The target was a bacterial coiled coil domain-containing protein.

Target sequence: MNDIELYLKTKQAQLNEYEGKLKELKSSLSPTDAKANAELDERIKTVETKLEDGKSKLEALSKATKEELDAHKKAIDESFQAIYTHLAMS

Starting minibinder sequence: SLRKEIIAELNELKSRLWKLVDELEDPDVDLKAVEKEFKKVEKEIKKTAKRIKKSPLRSDKHVNNLLKKAENGAKGTKEFIELKAQ

Here is the predicted structure of the unmutated complex.
């Protein structure tokens, strides 16, 4: 498995983990506390948007030329760090 | 009450971290301004943690969970700052 294939596999595993954490976060919505749910819904929507953005960046890496790989990896690493950090403090 | 005050402080600190993470996603971010604000938030989290340890709240499950989330957010934000500085 070459370095780029390993990177892609690692990032896909991270996406799966983040999707699981997001599902867990959604399960914490209260049936009776609308104000708490409104703020949590906003955070969920933010994470969903960042997950879609991260997926798009990962797809772009799979189509990138070798000259573009480092820039794509940096953008993906930053996107995934943002997803992780938002989930870690939710 | 002390409990309500601490919960409000921790939620405000988390909101400040959310804002910093969003700013860090901007390729034109003013990294020095972000680092300055992050250090303020980090100091305030440490101060709040000490207040919790020195109070009856040290065994409060919800307060400690909220503190842990703030600490995890700070760690993640610091890692993001380090990525930007590369």
């Amino acid at each position: 498995m070459n370095d780029i294939e390993l990177y892609l596999k690692t990032k896909q595993a991270q996406l799966n983990e983040y999707e699981g954490k997001l599902k867990e976060l959604k399960s914490s919505l209260s049936p009776t506390d609308a104000k708490a749910n409104a703020e949590l819904d906003e955070r969920i929507k933010t994470v969903e948007t960042k997950l879609e953005d991260g997926k798009s960046k990962l797809e772009a890496l799979s189509k990138a030329t070798k000259e573009e790989l480092d820039a794509h990896k940096k953008a993906i690493d930053e996107s995934f760090q943002a997803i992780y950090t938002h989930l870690a403090m939710s | 009450s002390l409990r309500k005050e601490i919960i409000a402080e921790l939620n405000e600190l988390k909101s400040r971290l959310w804002k910093l993470v969003d700013e860090l996603e901007d390729p034109d971010v003013d990294l020095k301004a972000v680092e300055k604000e992050f250090k303020k938030v980090e100091k305030e989290i440490k101060k709040t943690a000490k207040r919790i340890k020195k109070s009856p709240l040290r065994s409060d499950k919800h307060v400690n969970n909220l503190l842990k989330k703030a600490e995890n957010g700070a760690k993640g934000t610091k890692e993001f700052i380090e990525l930007k500085a590369q």

All structures and binding outcomes here were predicted from a modelled interface rather than measured.

The first mutant, W18E, replaced a tryptophan in the binder's helix 1 that lay against target R43, T46, H86 and M89. It ranked worse than the starting design, which stayed the running best. The glutamate formed a salt bridge with R43 and still touched H86 and M89, but it no longer reached T46, and binder D22 lost its hydrogen bond to target H86. The new charge pair apparently could not make up for a smaller side chain.

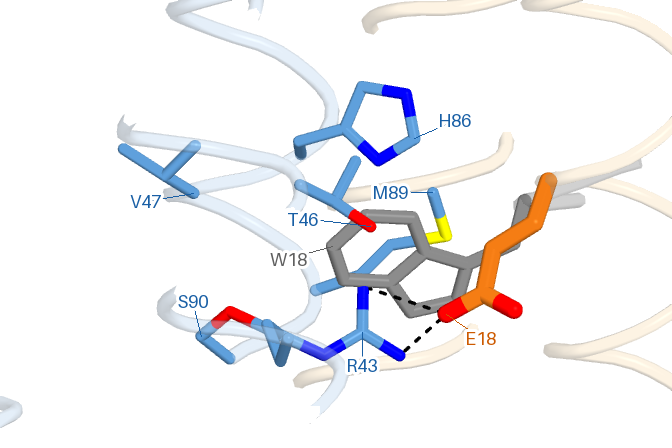
W18E beside target R43, T46, H86 and M89, with the old side chain gray, the new one orange and target residues blue. Dashes in these pictures mark polar contacts in a single prediction; the text follows the consensus of the predictions, so the two can differ.

G73Y put a tyrosine in the binder's helix 3, where a glycine had only grazed target T85 and M89. The calculation disfavored it. The complex could not be modelled with confidence, so the new contacts were unknown, though a ring may have been too bulky for this spot.

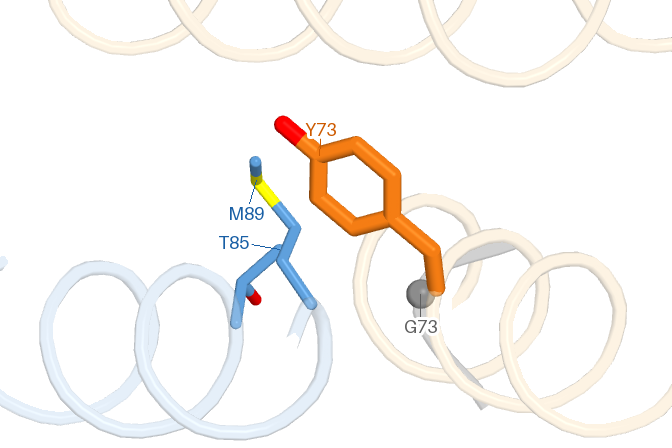
G73Y with target T85 and M89.

G73T gave the same binder glycine, at the edge of target T85 and M89, a small branched side chain. The modelled interaction got weaker. The threonine settled against M89, and hydrogen bonds appeared from binder E25 to target H86 and between binder Q86 and target K74. However, binder L17, V21 and D22 lost their respective contacts with target M89, A82 and H86. Even modest bulk here seemed to unseat helix 1.

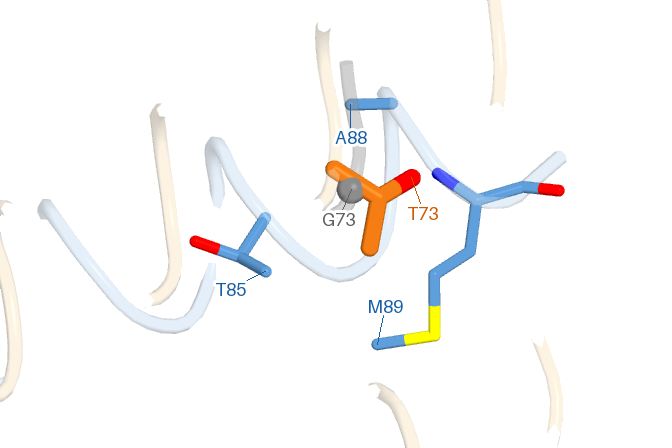
G73T with target T85, A88 and M89.

L17A/D22Q/E25K/E79D altered both contacting helices of the binder. L17 had rested on target M89, D22 and E25 had formed salt bridges with target K50 while touching H86 and A82 respectively, and E79 had hydrogen-bonded to target Q81. This mutant ranked far worse and gave no reliable structure. Removing the acids around K50 and adding a lysine plausibly hurt, but no replacement could be singled out.

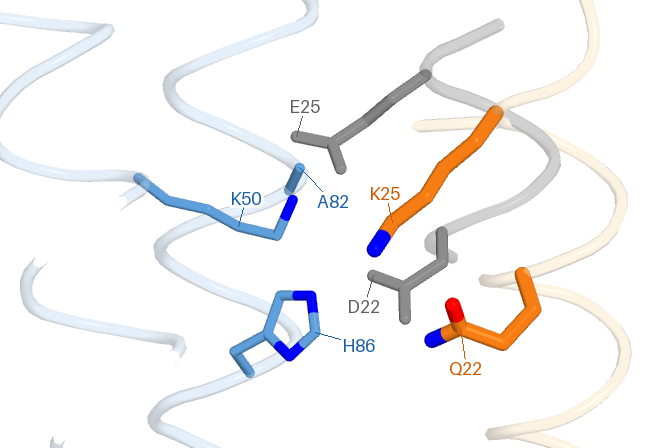
E25K and D22Q with target K50, A82 and H86.

E12K/P27E/D28G/P56K changed one helix 1 residue and three loop residues of the binder, none in lasting contact with the target. It underperformed badly in silico, and its placement was uncertain. The contacts did not explain this, although losing loop prolines and adding positive charge might have disturbed the binder's own fold.

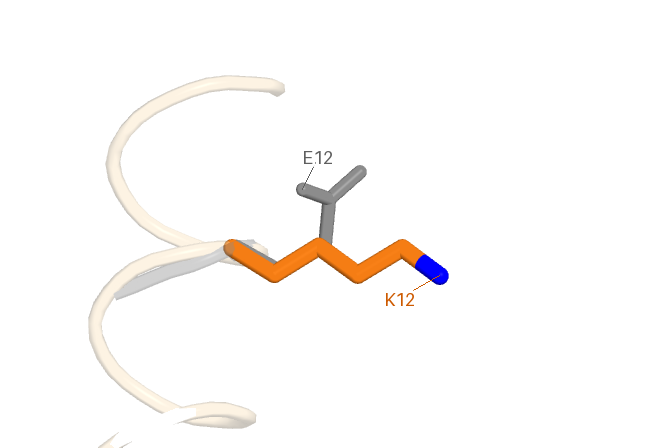
E12K, with the mutant laid onto the earlier design's pose and no target residue near enough to draw.

L17Y/V21T/K69F/T77Q involved binder L17 and K69, which both touched target M89, with K69 also reaching S90. Binder V21 had sat against target A82, T85 and H86, and binder T77 had brushed T85. The modelled interaction got much weaker, and no dependable arrangement emerged. Crowding near M89 or extra polarity at binder position 21 could have contributed.

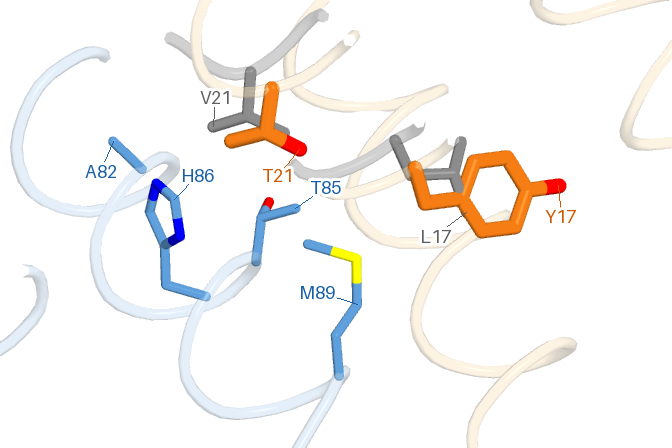
V21T and L17Y with target A82, T85, H86 and M89.

V21Q/K69M/G73Y/L83D again changed binder residues facing the target stretch from A82 to S90. It also replaced binder L83, which had leaned on target D77 and Q81 and shared a backbone hydrogen bond with K74. The calculation strongly disfavored the combination and could not place it confidently. G73Y had already ranked worse alone, and polar groups in place of valine and leucine probably added to the cost.

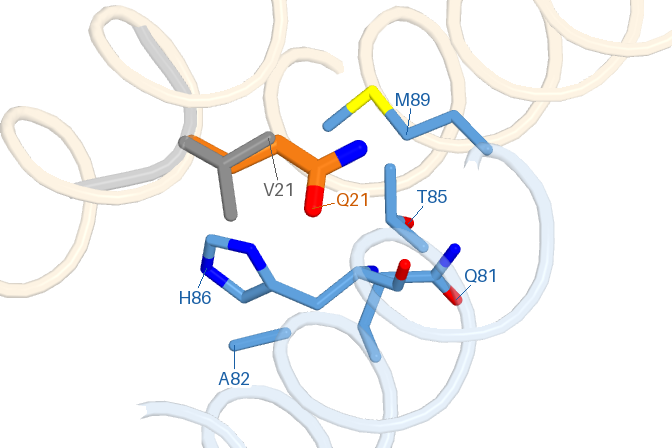
V21Q, with the mutant laid onto the earlier design's pose, near target A82, T85 and H86.

F80Q removed a ring in the binder's helix 3 that covered target E78, Q81 and A82. It ranked about the same and was not kept. The glutamine still touched Q81 and A82 and added a hydrogen bond to target T85, while binder W18, V21 and D22 lost their respective contacts with target T46, A82 and H86. Gains and losses appeared to cancel.

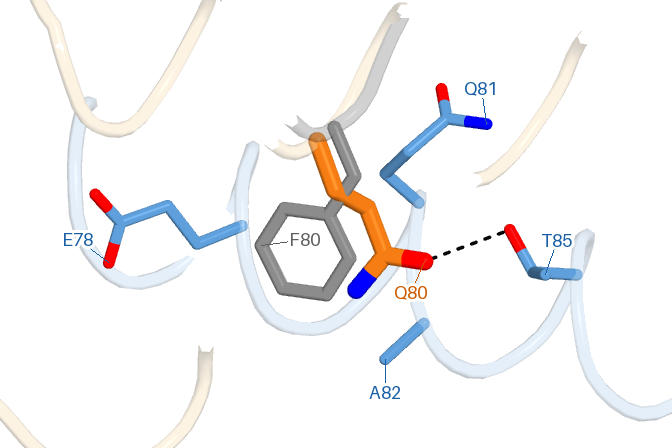
F80Q with target E78, Q81, A82 and T85.

G76N added an amide side chain to a helix 3 glycine of the binder that made backbone hydrogen bonds with target Q81 and T85. The mutant underperformed in silico. The asparagine kept the Q81 bond and lay against target Y84 and T85, but the T85 bond disappeared, as did several helix 1 contacts with target H86 and K50. This small polar group probably offered too little to repay the disturbance.

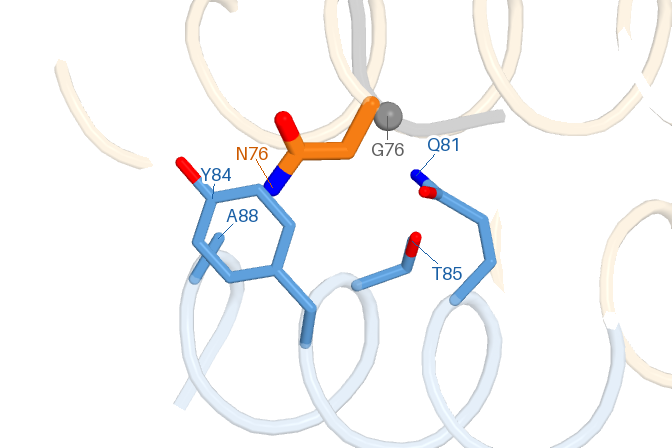
G76N with target Q81, Y84, T85 and A88.

G73F placed a phenylalanine at the binder glycine that skimmed target T85 and M89. It ranked worse, with no trustworthy model of its contacts. Tyrosine, threonine and phenylalanine had all been disfavored here, suggesting that the lack of a side chain let the helices approach closely.

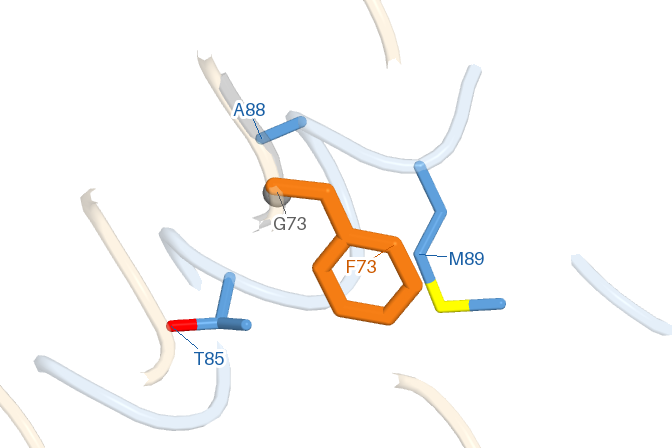
G73F with target T85, A88 and M89.

K84N replaced a lysine near the end of the binder's helix 3 that ran alongside target E78 and formed a salt bridge with it. The modelled interaction weakened. The new geometry was uncertain, but a short, neutral asparagine cannot form that salt bridge, which was the likely cause.

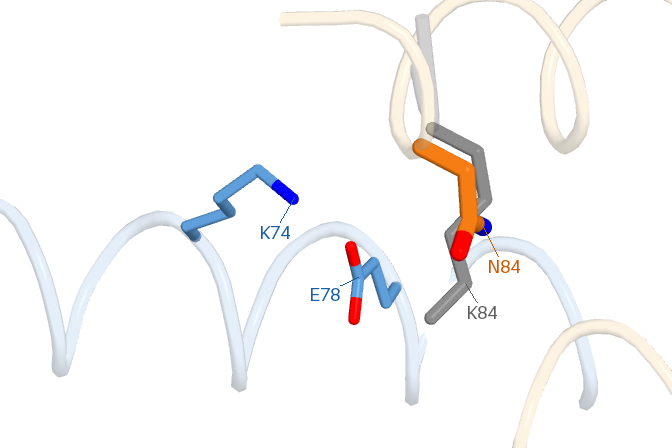
K84N with target K74 and E78.

F80R put a positive charge where the binder's phenylalanine met target E78, Q81 and A82. It ranked far worse, and no convincing complex was obtained. Since neutral glutamine had been tolerated, the trouble was probably the length or charge of arginine, despite the acidic E78 nearby.

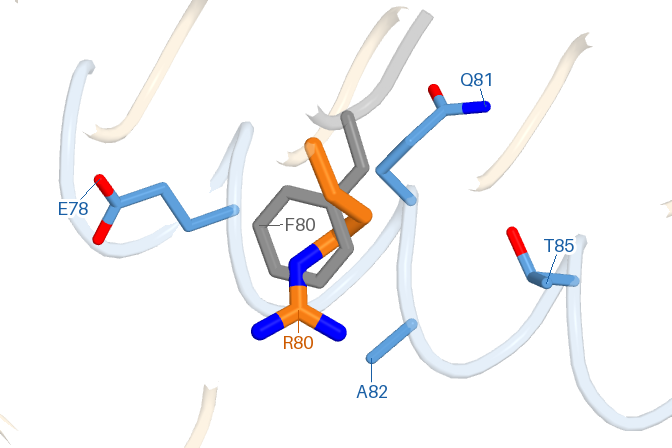
F80R with target E78, Q81, A82 and T85.

W18R exchanged the binder tryptophan spanning target R43, T46, H86 and M89 for arginine. The calculation favored it, and it became the running best. The arginine lay along R43, H86 and M89, and its long chain may have covered that surface better than glutamate had. The contacts did not explain its advantage over tryptophan, since it brought a like charge near R43 and binder D22 lost its hydrogen bond to H86.

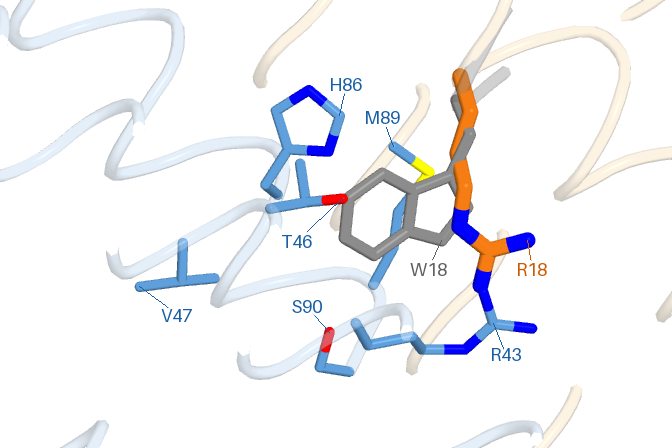
W18R with target R43, T46, H86 and M89.

E25Y, made with W18R in place, replaced the binder's helix 1 glutamate that touched target A82 and paired with K50. The mutant underperformed the running best in silico. The tyrosine rested on target K50, S79 and A82 and hydrogen-bonded to D53 and K57, while binder D22 regained its bond to target H86. In this background, those contacts apparently did not offset the lost salt bridge.

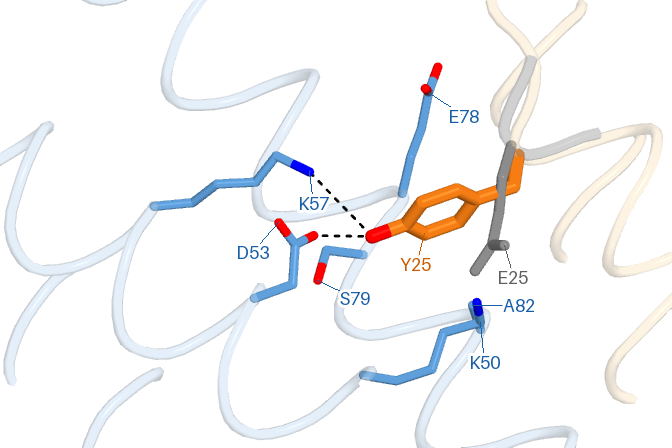
E25Y with target K50, D53, K57, S79 and A82.

Q86Y changed the binder's C-terminal residue, which had only glancing contact with target K74. It ranked worse. The tyrosine made similarly faint contact with K74, so the interface offered no clear reason.

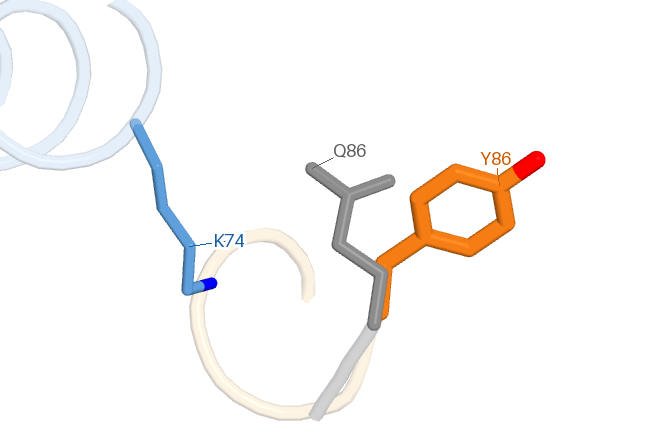
Q86Y with target K74.

E25T shortened and neutralized the binder glutamate that met target K50 and A82. The modelled interaction got weaker. Threonine scarcely reached either residue, so it probably gave up both the salt bridge and the packing with nothing in return.

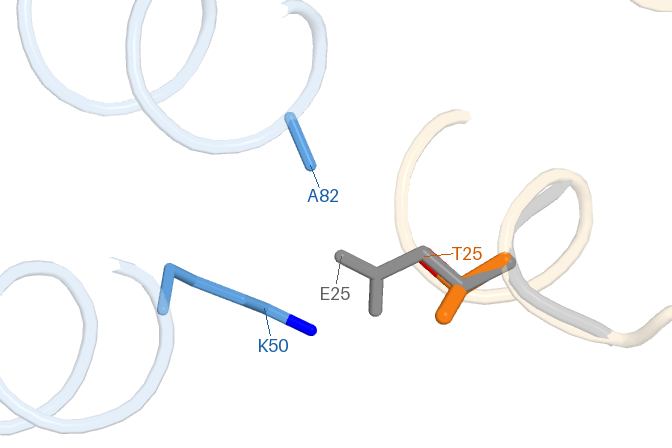
E25T with target K50 and A82.

G76F introduced a ring at the binder glycine whose backbone bonded to target Q81 and T85. The modelled interaction got stronger, making W18R/G76F the running best. The phenylalanine kept the Q81 bond and spread over target Y84, T85 and A88, and binder D22 gained a salt bridge with target K50 and a hydrogen bond to H86. Binder E25 lost its packing on K50, and binder E79 and L83 lost hydrogen bonds with target Q81 and K74. Unlike asparagine, the ring may have buried enough nonpolar surface to outweigh its costs.

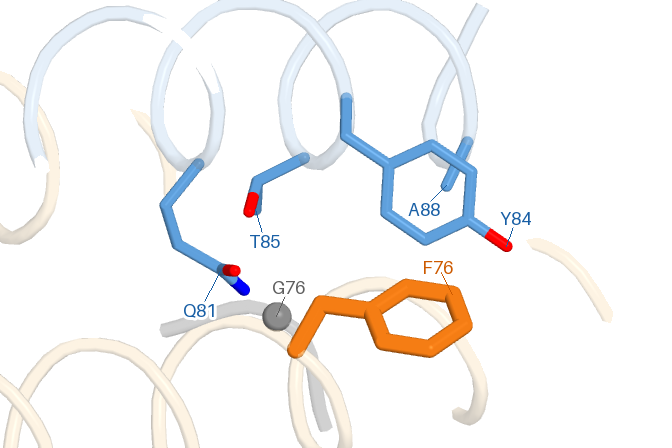
G76F with target Q81, Y84, T85 and A88.

R18W kept G76F but restored tryptophan where the binder's arginine touched target R43, H86 and M89. The reversion was disfavored by the calculation and dropped. Tryptophan also reached target T46, and binder V21 gained contact with H86, while binder K14 stopped packing against M89. This agreed with the earlier preference for arginine, again without an evident cause in the contacts.

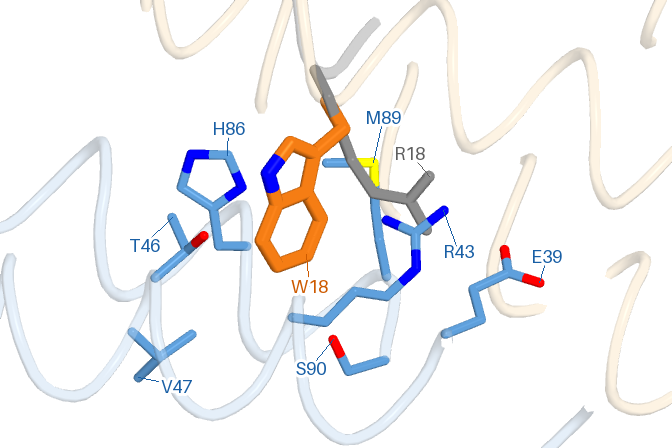
R18W with target R43, T46, H86 and M89.

S15N/R18W/E25Y/F76G combined two reversions with two other helix 1 replacements. Binder S15 had made no consistent contact, R18 had touched target R43, H86 and M89, E25 had engaged target K50 and A82, and F76 had covered target Y84, T85 and A88. The mutant outperformed the running best in silico and took its place. Binder N15 hydrogen-bonded to target R43, and binder Y25 lay on target K50, S79 and A82 while bonding to D53. Binder W18 and G76 resumed their original contacts. Because R18W and E25Y had each ranked worse alone and F76G undid a gain, N15 was a plausible contributor. It was never tested separately, however, so the credit belonged to the combination.

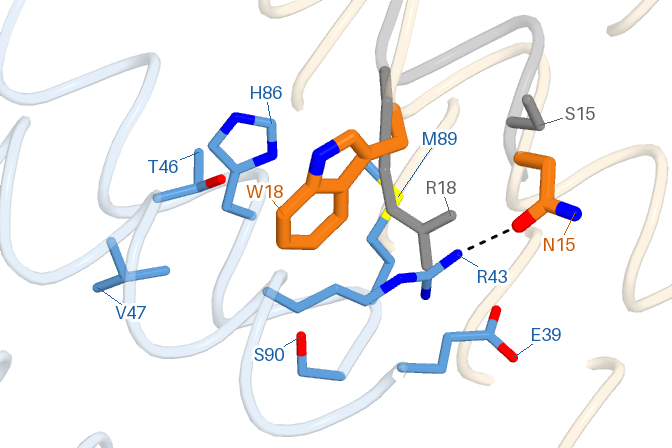
R18W and S15N with target R43, T46, H86 and M89.

That mutant was the overall best. It differed from the starting design only by S15N/E25Y, yet ranked far better and had a confidently predicted interface.

Final sequence: SLRKEIIAELNELKNRLWKLVDELYDPDVDLKAVEKEFKKVEKEIKKTAKRIKKSPLRSDKHVNNLLKKAENGAKGTKEFIELKAQ

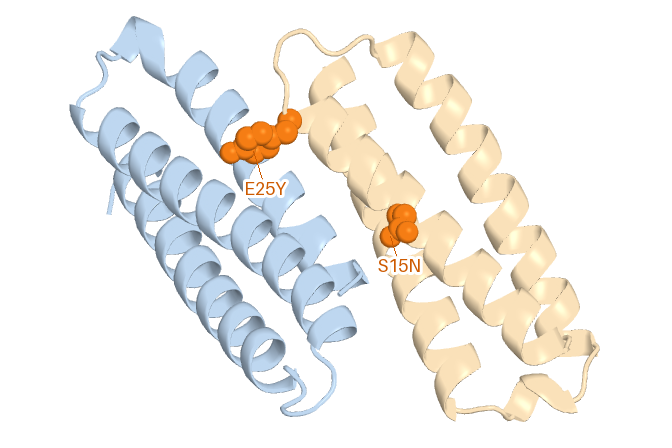
The whole final complex, with the target pale blue, the binder pale orange and the side chains changed by S15N/E25Y as orange spheres.

Overall, the predictions favored a binder that laid helices 1 and 3 closely against the target surface around A82, T85, H86 and M89. Nonpolar binder residues L17 and V21 carried this central patch, together with a large side chain at position 18. There, arginine outranked tryptophan in single replacements, tryptophan served in the best design, and glutamate was disfavored. Along helix 3, binder K69 and N72 covered target A88 to S90, while binder E79, F80 and L83 gathered around target Q81. Position 80 tolerated glutamine but not arginine.

Around that core, the predictions favored complementary polar partners, with binder D22 facing target K50 and binder K84 facing target E78. Binder position 25 suited either a glutamate paired with K50 or, in the design where N15 bonded to target R43, a tyrosine reaching target D53. Binder position 73 did best as glycine, whereas position 76 accepted glycine or phenylalanine but not asparagine. The changes to avoid were adding bulk at binder position 73, putting short neutral residues at 25 or 84, and assuming that residues away from the interface could be replaced in groups at no predicted cost.